# Reviewing a minibinder against a Wielerella bovis glutaredoxin family protein

The surface covered by the binder was made mostly of loops, with exposed nonpolar side chains, tyrosines and backbone groups available for hydrogen bonding. It belonged to a glutaredoxin family protein from Wielerella bovis, and the sequence used may represent a single domain. All structures and outcomes here were computed, and none was checked by experiment.

Target sequence: MKKSSIMLFISLAMFACSSEVSYKTEDVQALAQSVKAHEITLYGTADCIYCTQAKQWLNQNQFAFTDCDINNNAQCAAQFKHHQGYGTPLIVIQRHGKQHIMRNGFDSDEFLLALQSGK

Starting binder sequence: SKKVKRFRKEAENYWREIRNILKEEGLDKKYGPKPFPKFHFGEKHLKQVAKAIKEQIEEFLKRLKKEGASKKLINKVKEFIKFLEKYA

Modelled complex:
């Protein structure tokens, strides 16, 4: 019997096929132990409910990150613009010489996949 | 902004309806519908956001047609595209 390769039209996000990868608690904890605060930057605002929800998930899973308020820090605002931000939160993952930018809000599966794809 | 709130409410409703159809047809594992994107944006970017979402939904529709999806699913996705066109 022949097995077909299924890897094809990967793309993004909203109705793309989610990969079958399921993350166990131990795997998430191991990733969190390997991540440093400067490798994850969250651009947001103080009154952003989705920013709060993203930070809650990161904190609950013990991920370090840099919180960059675009309303109260000019350098953060400039970086947000540089990354072509149009909504918050915008998350930039910079690890092992690779960059991944989440412009359409925080998604934990995309976040974890981006962390793993750095190796 | 009242316009952004209205857009989000209606877009989330379409998203939910599509996700429900996928579950009813046993396709939620295959297409893995995620919740509506969780980000805040201002009215000045509403057109840009609507265009970005519309492009992704059009790619989804193309995939659905190629893979022989049900008329019910295809029609709901087309309705969402028409809604997005009002803002794009």
């Amino acid at each position: 019997m022949k097995k077909s390769s299924i890897m094809l039209f990967i793309s993004l996000a909203m109705f793309a096929c989610s990969s079958e990868v399921s993350y166990k608690t131990e795997d998430v904890q191991a990733l969190a132990q390997s991540v440093k605060a400067h490798e994850i930057t969250l651009y947001g605002t103080a009154d952003c409910i989705y920013c709060t929800q993203a930070k809650q998930w990161l904190n609950q899973n013990q991920f370090a990150f840099t919180d960059c308020d675009i309303n109260n820090n000019a350098q953060c605002a400039a970086q947000f613009k540089h990354h072509q931000g149009y909504g918050t939160p915008l998350i930039v993952i910079q690890r092992h010489g690779k960059q991944h930018i989440m412009r359409n809000g925080f998604d934990s599966d995309e976040f974890l996949l981006a962390l793993q794809s750095g190796k | 902004s009242k316009k952004v709130k209205r857009f989000r409410k209606e877009a989330e409703n379409y998203w939910r309806e599509i996700r429900n159809i996928l579950k009813e047809e046993g396709l939620d594992k295959k297409y893995g519908p995620k919740p509506f994107p969780k980000f805040h944006f201002g009215e000045k970017h509403l057109k840009q956001v609507a265009k970005a979402i519309k492009e992704q939904i059009e790619e989804f529709l193309k995939r659905l047609k190629k893979e022989g999806a049900s008329k019910k699913l295809i029609n709901k996705v087309k309705e969402f595209i028409k809604f997005l066109e009002k803002y794009a």

The 88-residue starting binder met the target with two helices and the loop between them. Each design added one mutation to the template, meaning the best binder up to that point, and was compared with it.

## 1. Binder position 32

Proline in place of Gly32 was predicted to be beneficial and entered the template. The loop glycine had grazed target Ala16 and Ser18, while proline brushed Phe15, Ala16, Cys17 and Glu20. Binder His45 lost its hydrogen bond to the backbone of target Tyr86. Such light contacts explained little, but proline restricts backbone motion and may have steadied the loop.

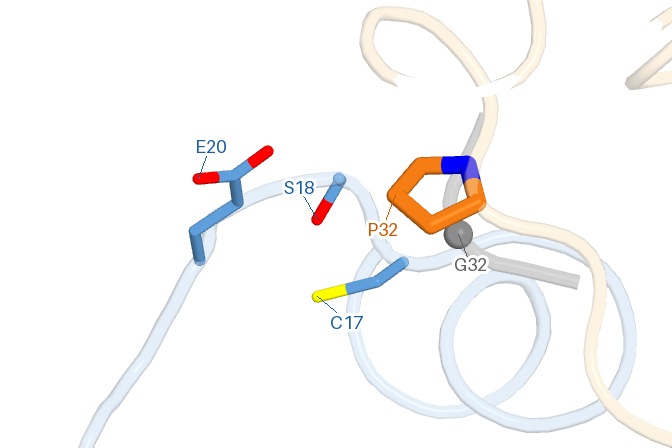
Proline in place of Gly32 near target Cys17, Ser18 and Glu20, with the old side chain gray, the new one orange and target residues blue. Throughout, dashed lines are the polar contacts of just the one model drawn; the text counts only contacts that most of the models share.

## 2. Binder position 45

Phenylalanine in place of His45, in the second helix, was predicted to be neutral, so the template stood. Both rings rested against target Tyr86, and binder Pro37 gained contact with target Asn104. Making the ring less polar apparently offered no advantage.

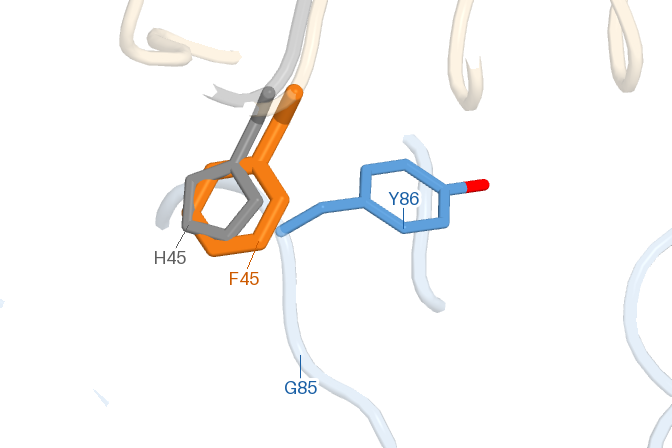
Phenylalanine in place of His45, with target Gly85 and Tyr86.

## 3. Binder position 56

With methionine in place of Gln56, the design ranked about level and was set aside. From the second helix, glutamine had lain against target Met14 and Phe15, whereas methionine only skimmed Leu12 and Asn104. Binder Pro37 traded target Met14 for Asn104. The more hydrophobic side chain thus made no better contact with the nonpolar patch.

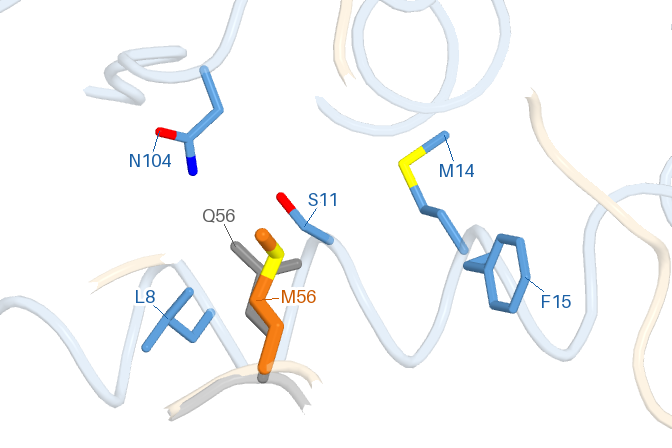
Methionine in place of Gln56, with target Leu8, Ser11, Met14, Phe15 and Asn104.

## 4. Binder position 30

Valine in place of Lys30 left the ranking essentially unchanged and was not kept. The loop lysine had made no lasting contact, and valine only grazed target Ala16, Cys17 and Ser18. Gains elsewhere, including the return of binder His45's hydrogen bond, brought no net benefit. The position appeared peripheral.

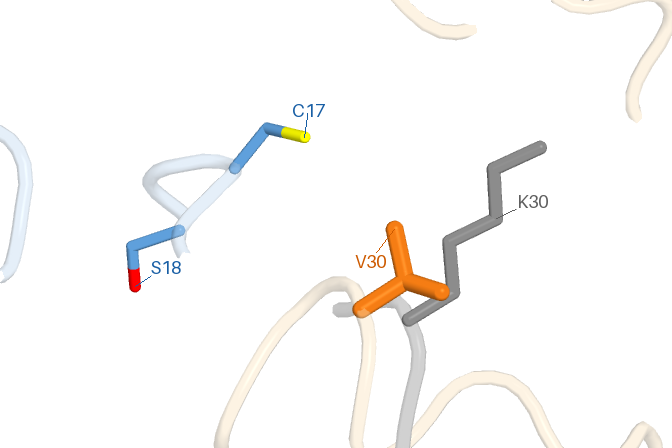
Valine in place of Lys30, with target Cys17 and Ser18.

## 5. Binder position 39

Leucine in place of Phe39 ranked higher and became part of the template. Both loop residues touched target Tyr86, Gly87 and Asn104, but leucine reached Thr88 and gave up Gly105. The smaller, branched side chain may have fitted this site better than a flat ring, enough to outweigh binder His40's lost contact with target Tyr50.

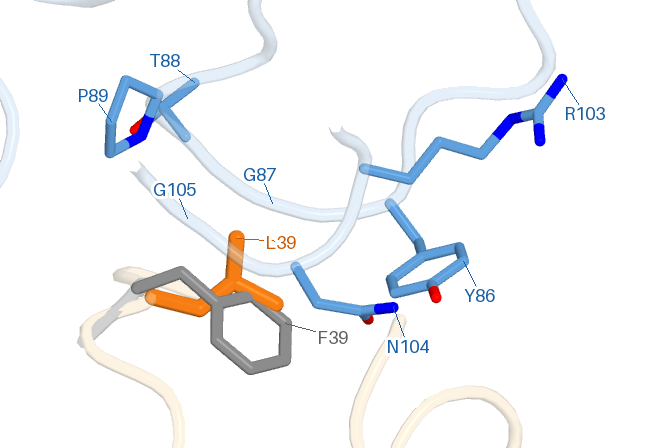
Leucine in place of Phe39, with target Tyr86, Gly87, Thr88, Asn104 and Gly105.

## 6. Binder position 38

Histidine in place of Lys38 was predicted to be deleterious, and lysine stayed. Either loop residue lay against target Tyr50, although binder Tyr31 lost contact with target Phe15. Lysine can lay its long chain and positive charge along an aromatic ring, which the shorter, mostly uncharged histidine may have imitated poorly.

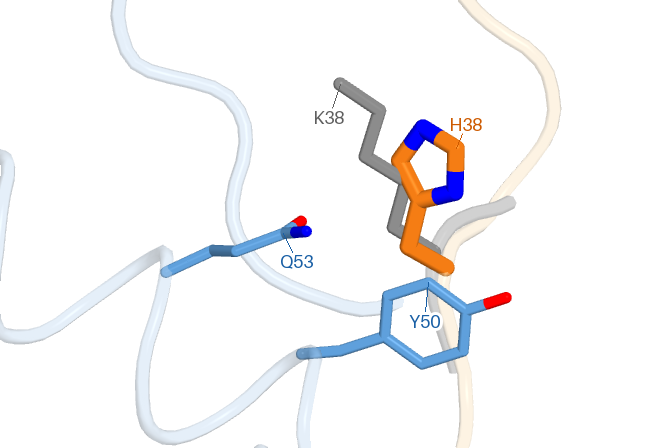
Histidine in place of Lys38, with target Tyr50 and Gln53.

## 7. Binder position 36

Proline in place of Phe36 ranked far lower and was rejected. Phenylalanine had pressed against target Met14, while proline made no persistent contact. Binder Tyr31 also left target Phe15, and binder Pro32 lost both its contact and its backbone hydrogen bond with target Ala16. Removing a large ring while constraining the backbone probably disturbed this whole part of the loop.

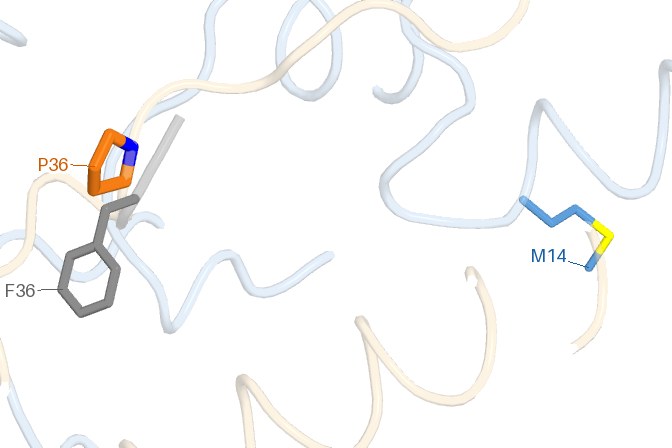
Proline in place of Phe36, with target Met14.

## 8. Binder position 15

A neutral effect was predicted for leucine in place of Trp15, and the template retained tryptophan. Both reached target Met14 and Phe15 from the first helix. Target Phe15 gained binder Ile18, Leu22 and Ile57 as partners while losing Tyr31 and Lys34. This patch seemed to accept more than one arrangement of nonpolar cover.

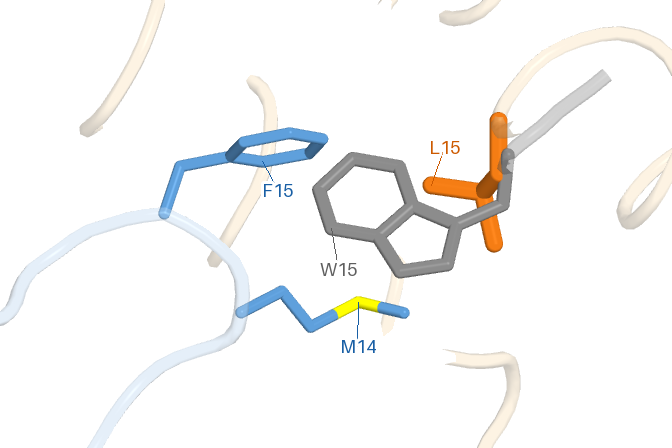
Leucine in place of Trp15, with target Met14 and Phe15.

## 9. Binder position 39

Glutamate in place of Leu39 ranked lower and was dropped. It formed a hydrogen bond to target Tyr86 and still touched Asn104, but lost leucine's contacts with Gly87 and Thr88. Binder Gln48 also came off target Tyr86, and new contacts elsewhere did not compensate. One hydrogen bond probably could not repay the looser fit and the cost of partly burying a charge.

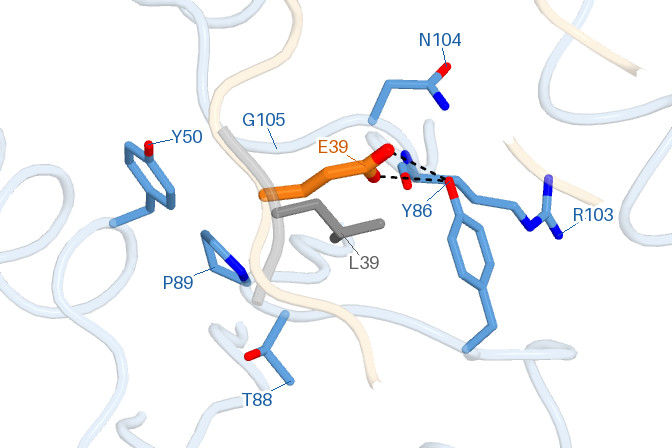
Glutamate in place of Leu39, with target Tyr86, Thr88 and Asn104.

## 10. Binder position 38

Leucine in place of Lys38 was predicted to be strongly deleterious and was discarded. Leucine still met target Tyr50, but the binder settled in a different position. Its loop lost contacts with target Phe15 and the backbone hydrogen bond to Ala16, although binder Lys34 gained a salt bridge to target Asp109. Together with the histidine result, this suggested that lysine's length or charge mattered beyond simply touching the ring.

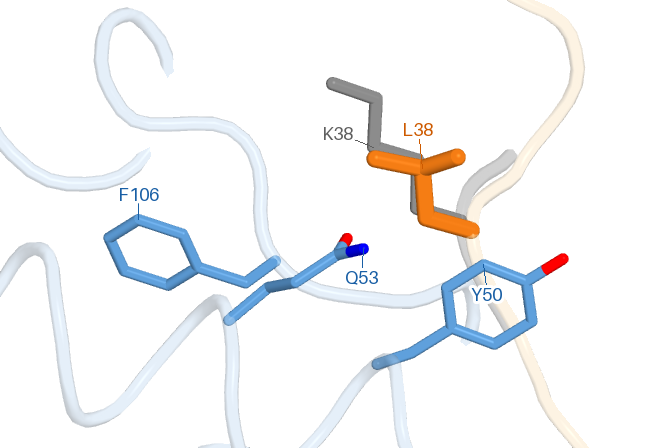
Leucine in place of Lys38, with target Tyr50, Gln53 and Phe106.

## 11. Binder position 33

The design with leucine in place of Pro33 ranked higher and became the template. Proline had touched only target Phe15, whereas leucine spanned Met14 and Phe15. Next along the loop, binder Lys34 gained a hydrogen bond to the backbone of target Ala13. Greater reach and a freer backbone plausibly outweighed the contacts that binder Trp15, Tyr31 and Pro37 lost on this patch.

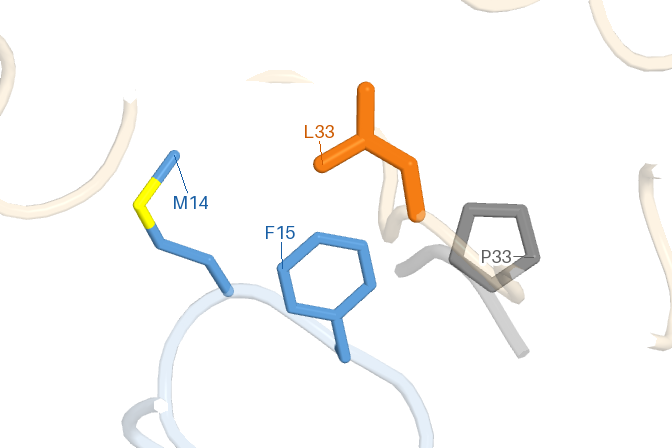
Leucine in place of Pro33, with target Met14 and Phe15.

## 12. Binder position 45

Glutamine in place of His45 was predicted to be beneficial and was carried forward. Histidine had leaned on target Tyr86, which glutamine only brushed. The gains lay farther along the second helix, where Gln56 formed hydrogen bonds to target Tyr86 and Asn104, and Phe60 reached target Met14. Since phenylalanine had been neutral here, removing the ring may have let the helix settle more favorably.

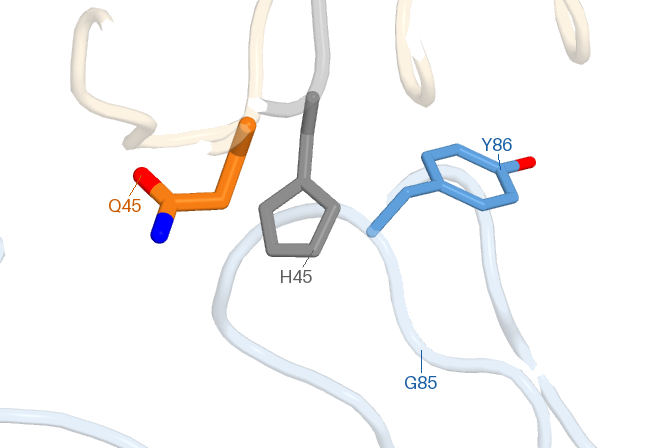
Glutamine in place of His45, with target Gly85 and Tyr86.

## 13. Binder position 45

Arginine in place of Gln45 made no clear difference to the ranking, so glutamine remained. Arginine exchanged the light touch on target Tyr86 for contact with Phe80. The result fitted a preference for flexible polar side chains here, with no evident reward for the extra reach.

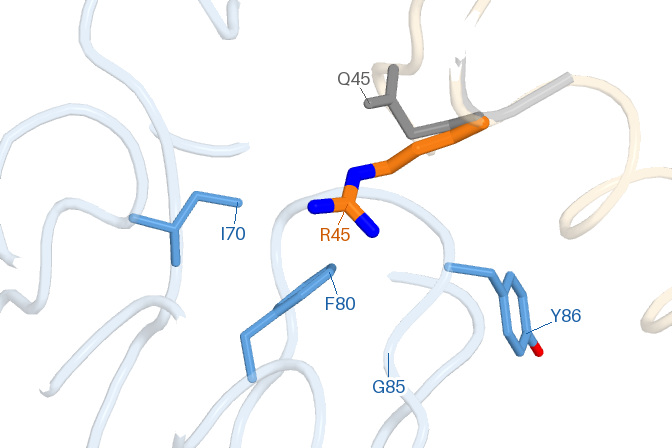
Arginine in place of Gln45, with target Ile70, Phe80, Gly85 and Tyr86.

## 14. Binder position 31

Tryptophan in place of Tyr31 was predicted to be neutral and was not adopted. The larger ring turned a glancing loop contact with target Phe15 into a fuller one. Binder Leu33 already covered that residue, so further cover may have been redundant.

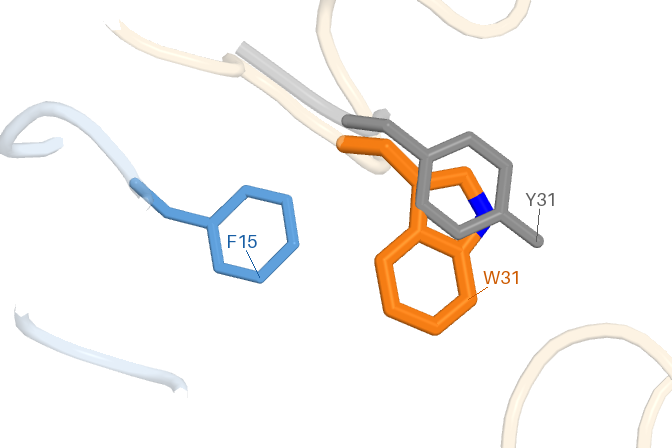
Tryptophan in place of Tyr31, with target Phe15.

## 15. Binder position 39

Methionine in place of Leu39 ranked much lower, leaving the template unchanged. It kept contact with target Asn104 but lost Tyr86, Gly87 and Thr88. Binder His40 also separated from target Cys48, while binder Ala52 lost its contact and Gln56 its hydrogen bond with target Tyr86. Hydrophobicity alone seemed insufficient, as leucine was the only one of the four residues tried here to sit against target Thr88.

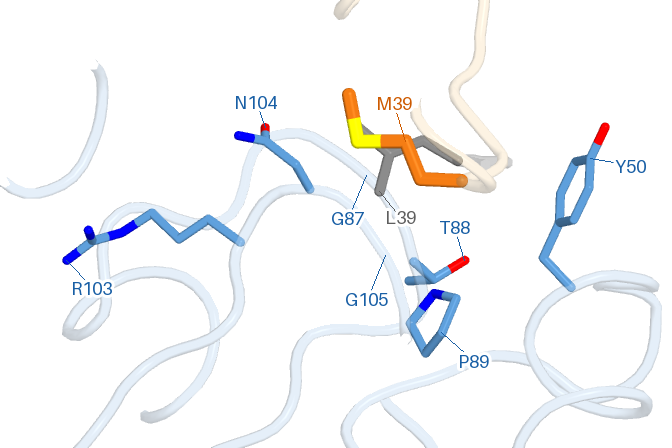
Methionine in place of Leu39, with target Gly87, Thr88 and Asn104.

## 16. Binder position 8

Glycine in place of Arg8 was predicted to be strongly deleterious and was not retained. In this template arginine only grazed target Tyr50, and glycine lost even that. Binder Lys34 also lost its salt bridge to target Asp107. So faint a direct contact hardly explained the size of the drop. Glycine may have weakened the first helix, which helped present the loop.

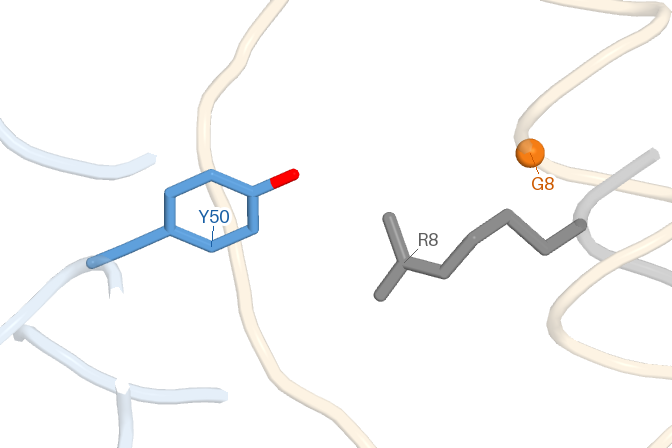
Glycine in place of Arg8, with target Tyr50.

## The final design

Design 12 was the best overall. It carried proline in place of Gly32, leucine in place of Pro33, leucine in place of Phe39 and glutamine in place of His45. It ranked far higher than the starting binder, and its interface was predicted with confidence.

Final binder sequence: SKKVKRFRKEAENYWREIRNILKEEGLDKKYPLKPFPKLHFGEKQLKQVAKAIKEQIEEFLKRLKKEGASKKLINKVKEFIKFLEKYA

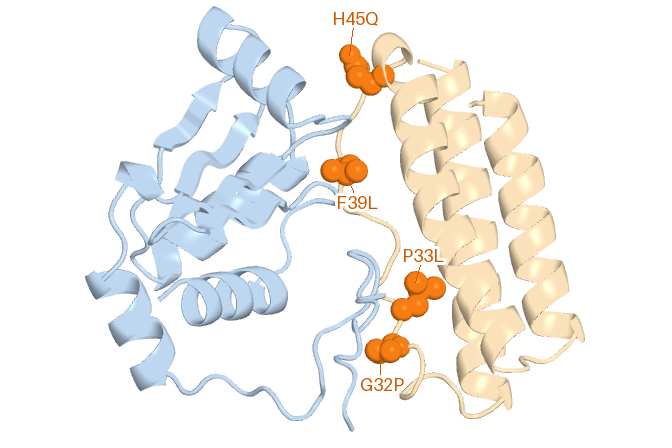
The whole final complex, with the target pale blue, the binder pale orange and the side chains that differ from the start as orange spheres.

## What the predictions favored on this target

The predictions favored nonpolar cover for target Met14 and Phe15, supplied chiefly by binder Pro32, Leu33 and Phe60, with Trp15 and Ile57 also on Met14. Binder Pro32 and Lys34 made backbone hydrogen bonds to target Ala16 and Met14, respectively, and Lys34's positive charge paired with target Asp107 and Glu110.

Around target Tyr86, the models preferred a branched, nonpolar leucine at binder position 39 and a flexible polar residue at 45. Binder His40 paired its backbone with that of target Thr88, Gln48, Val49 and Ala52 lay against target Tyr86, and Gln56 hydrogen-bonded to target Tyr86 and Asn104. Beside target Tyr50, the long, charged lysine was preferred at binder position 38.

The mutations to avoid, by these predictions, were glycine at binder position 8, proline at 36, histidine or leucine at 38, and glutamate or methionine at 39. Added contact at binder positions 30 and 31 brought no predicted gain, so effort appeared better spent on the shape of the loop and its fit to the target.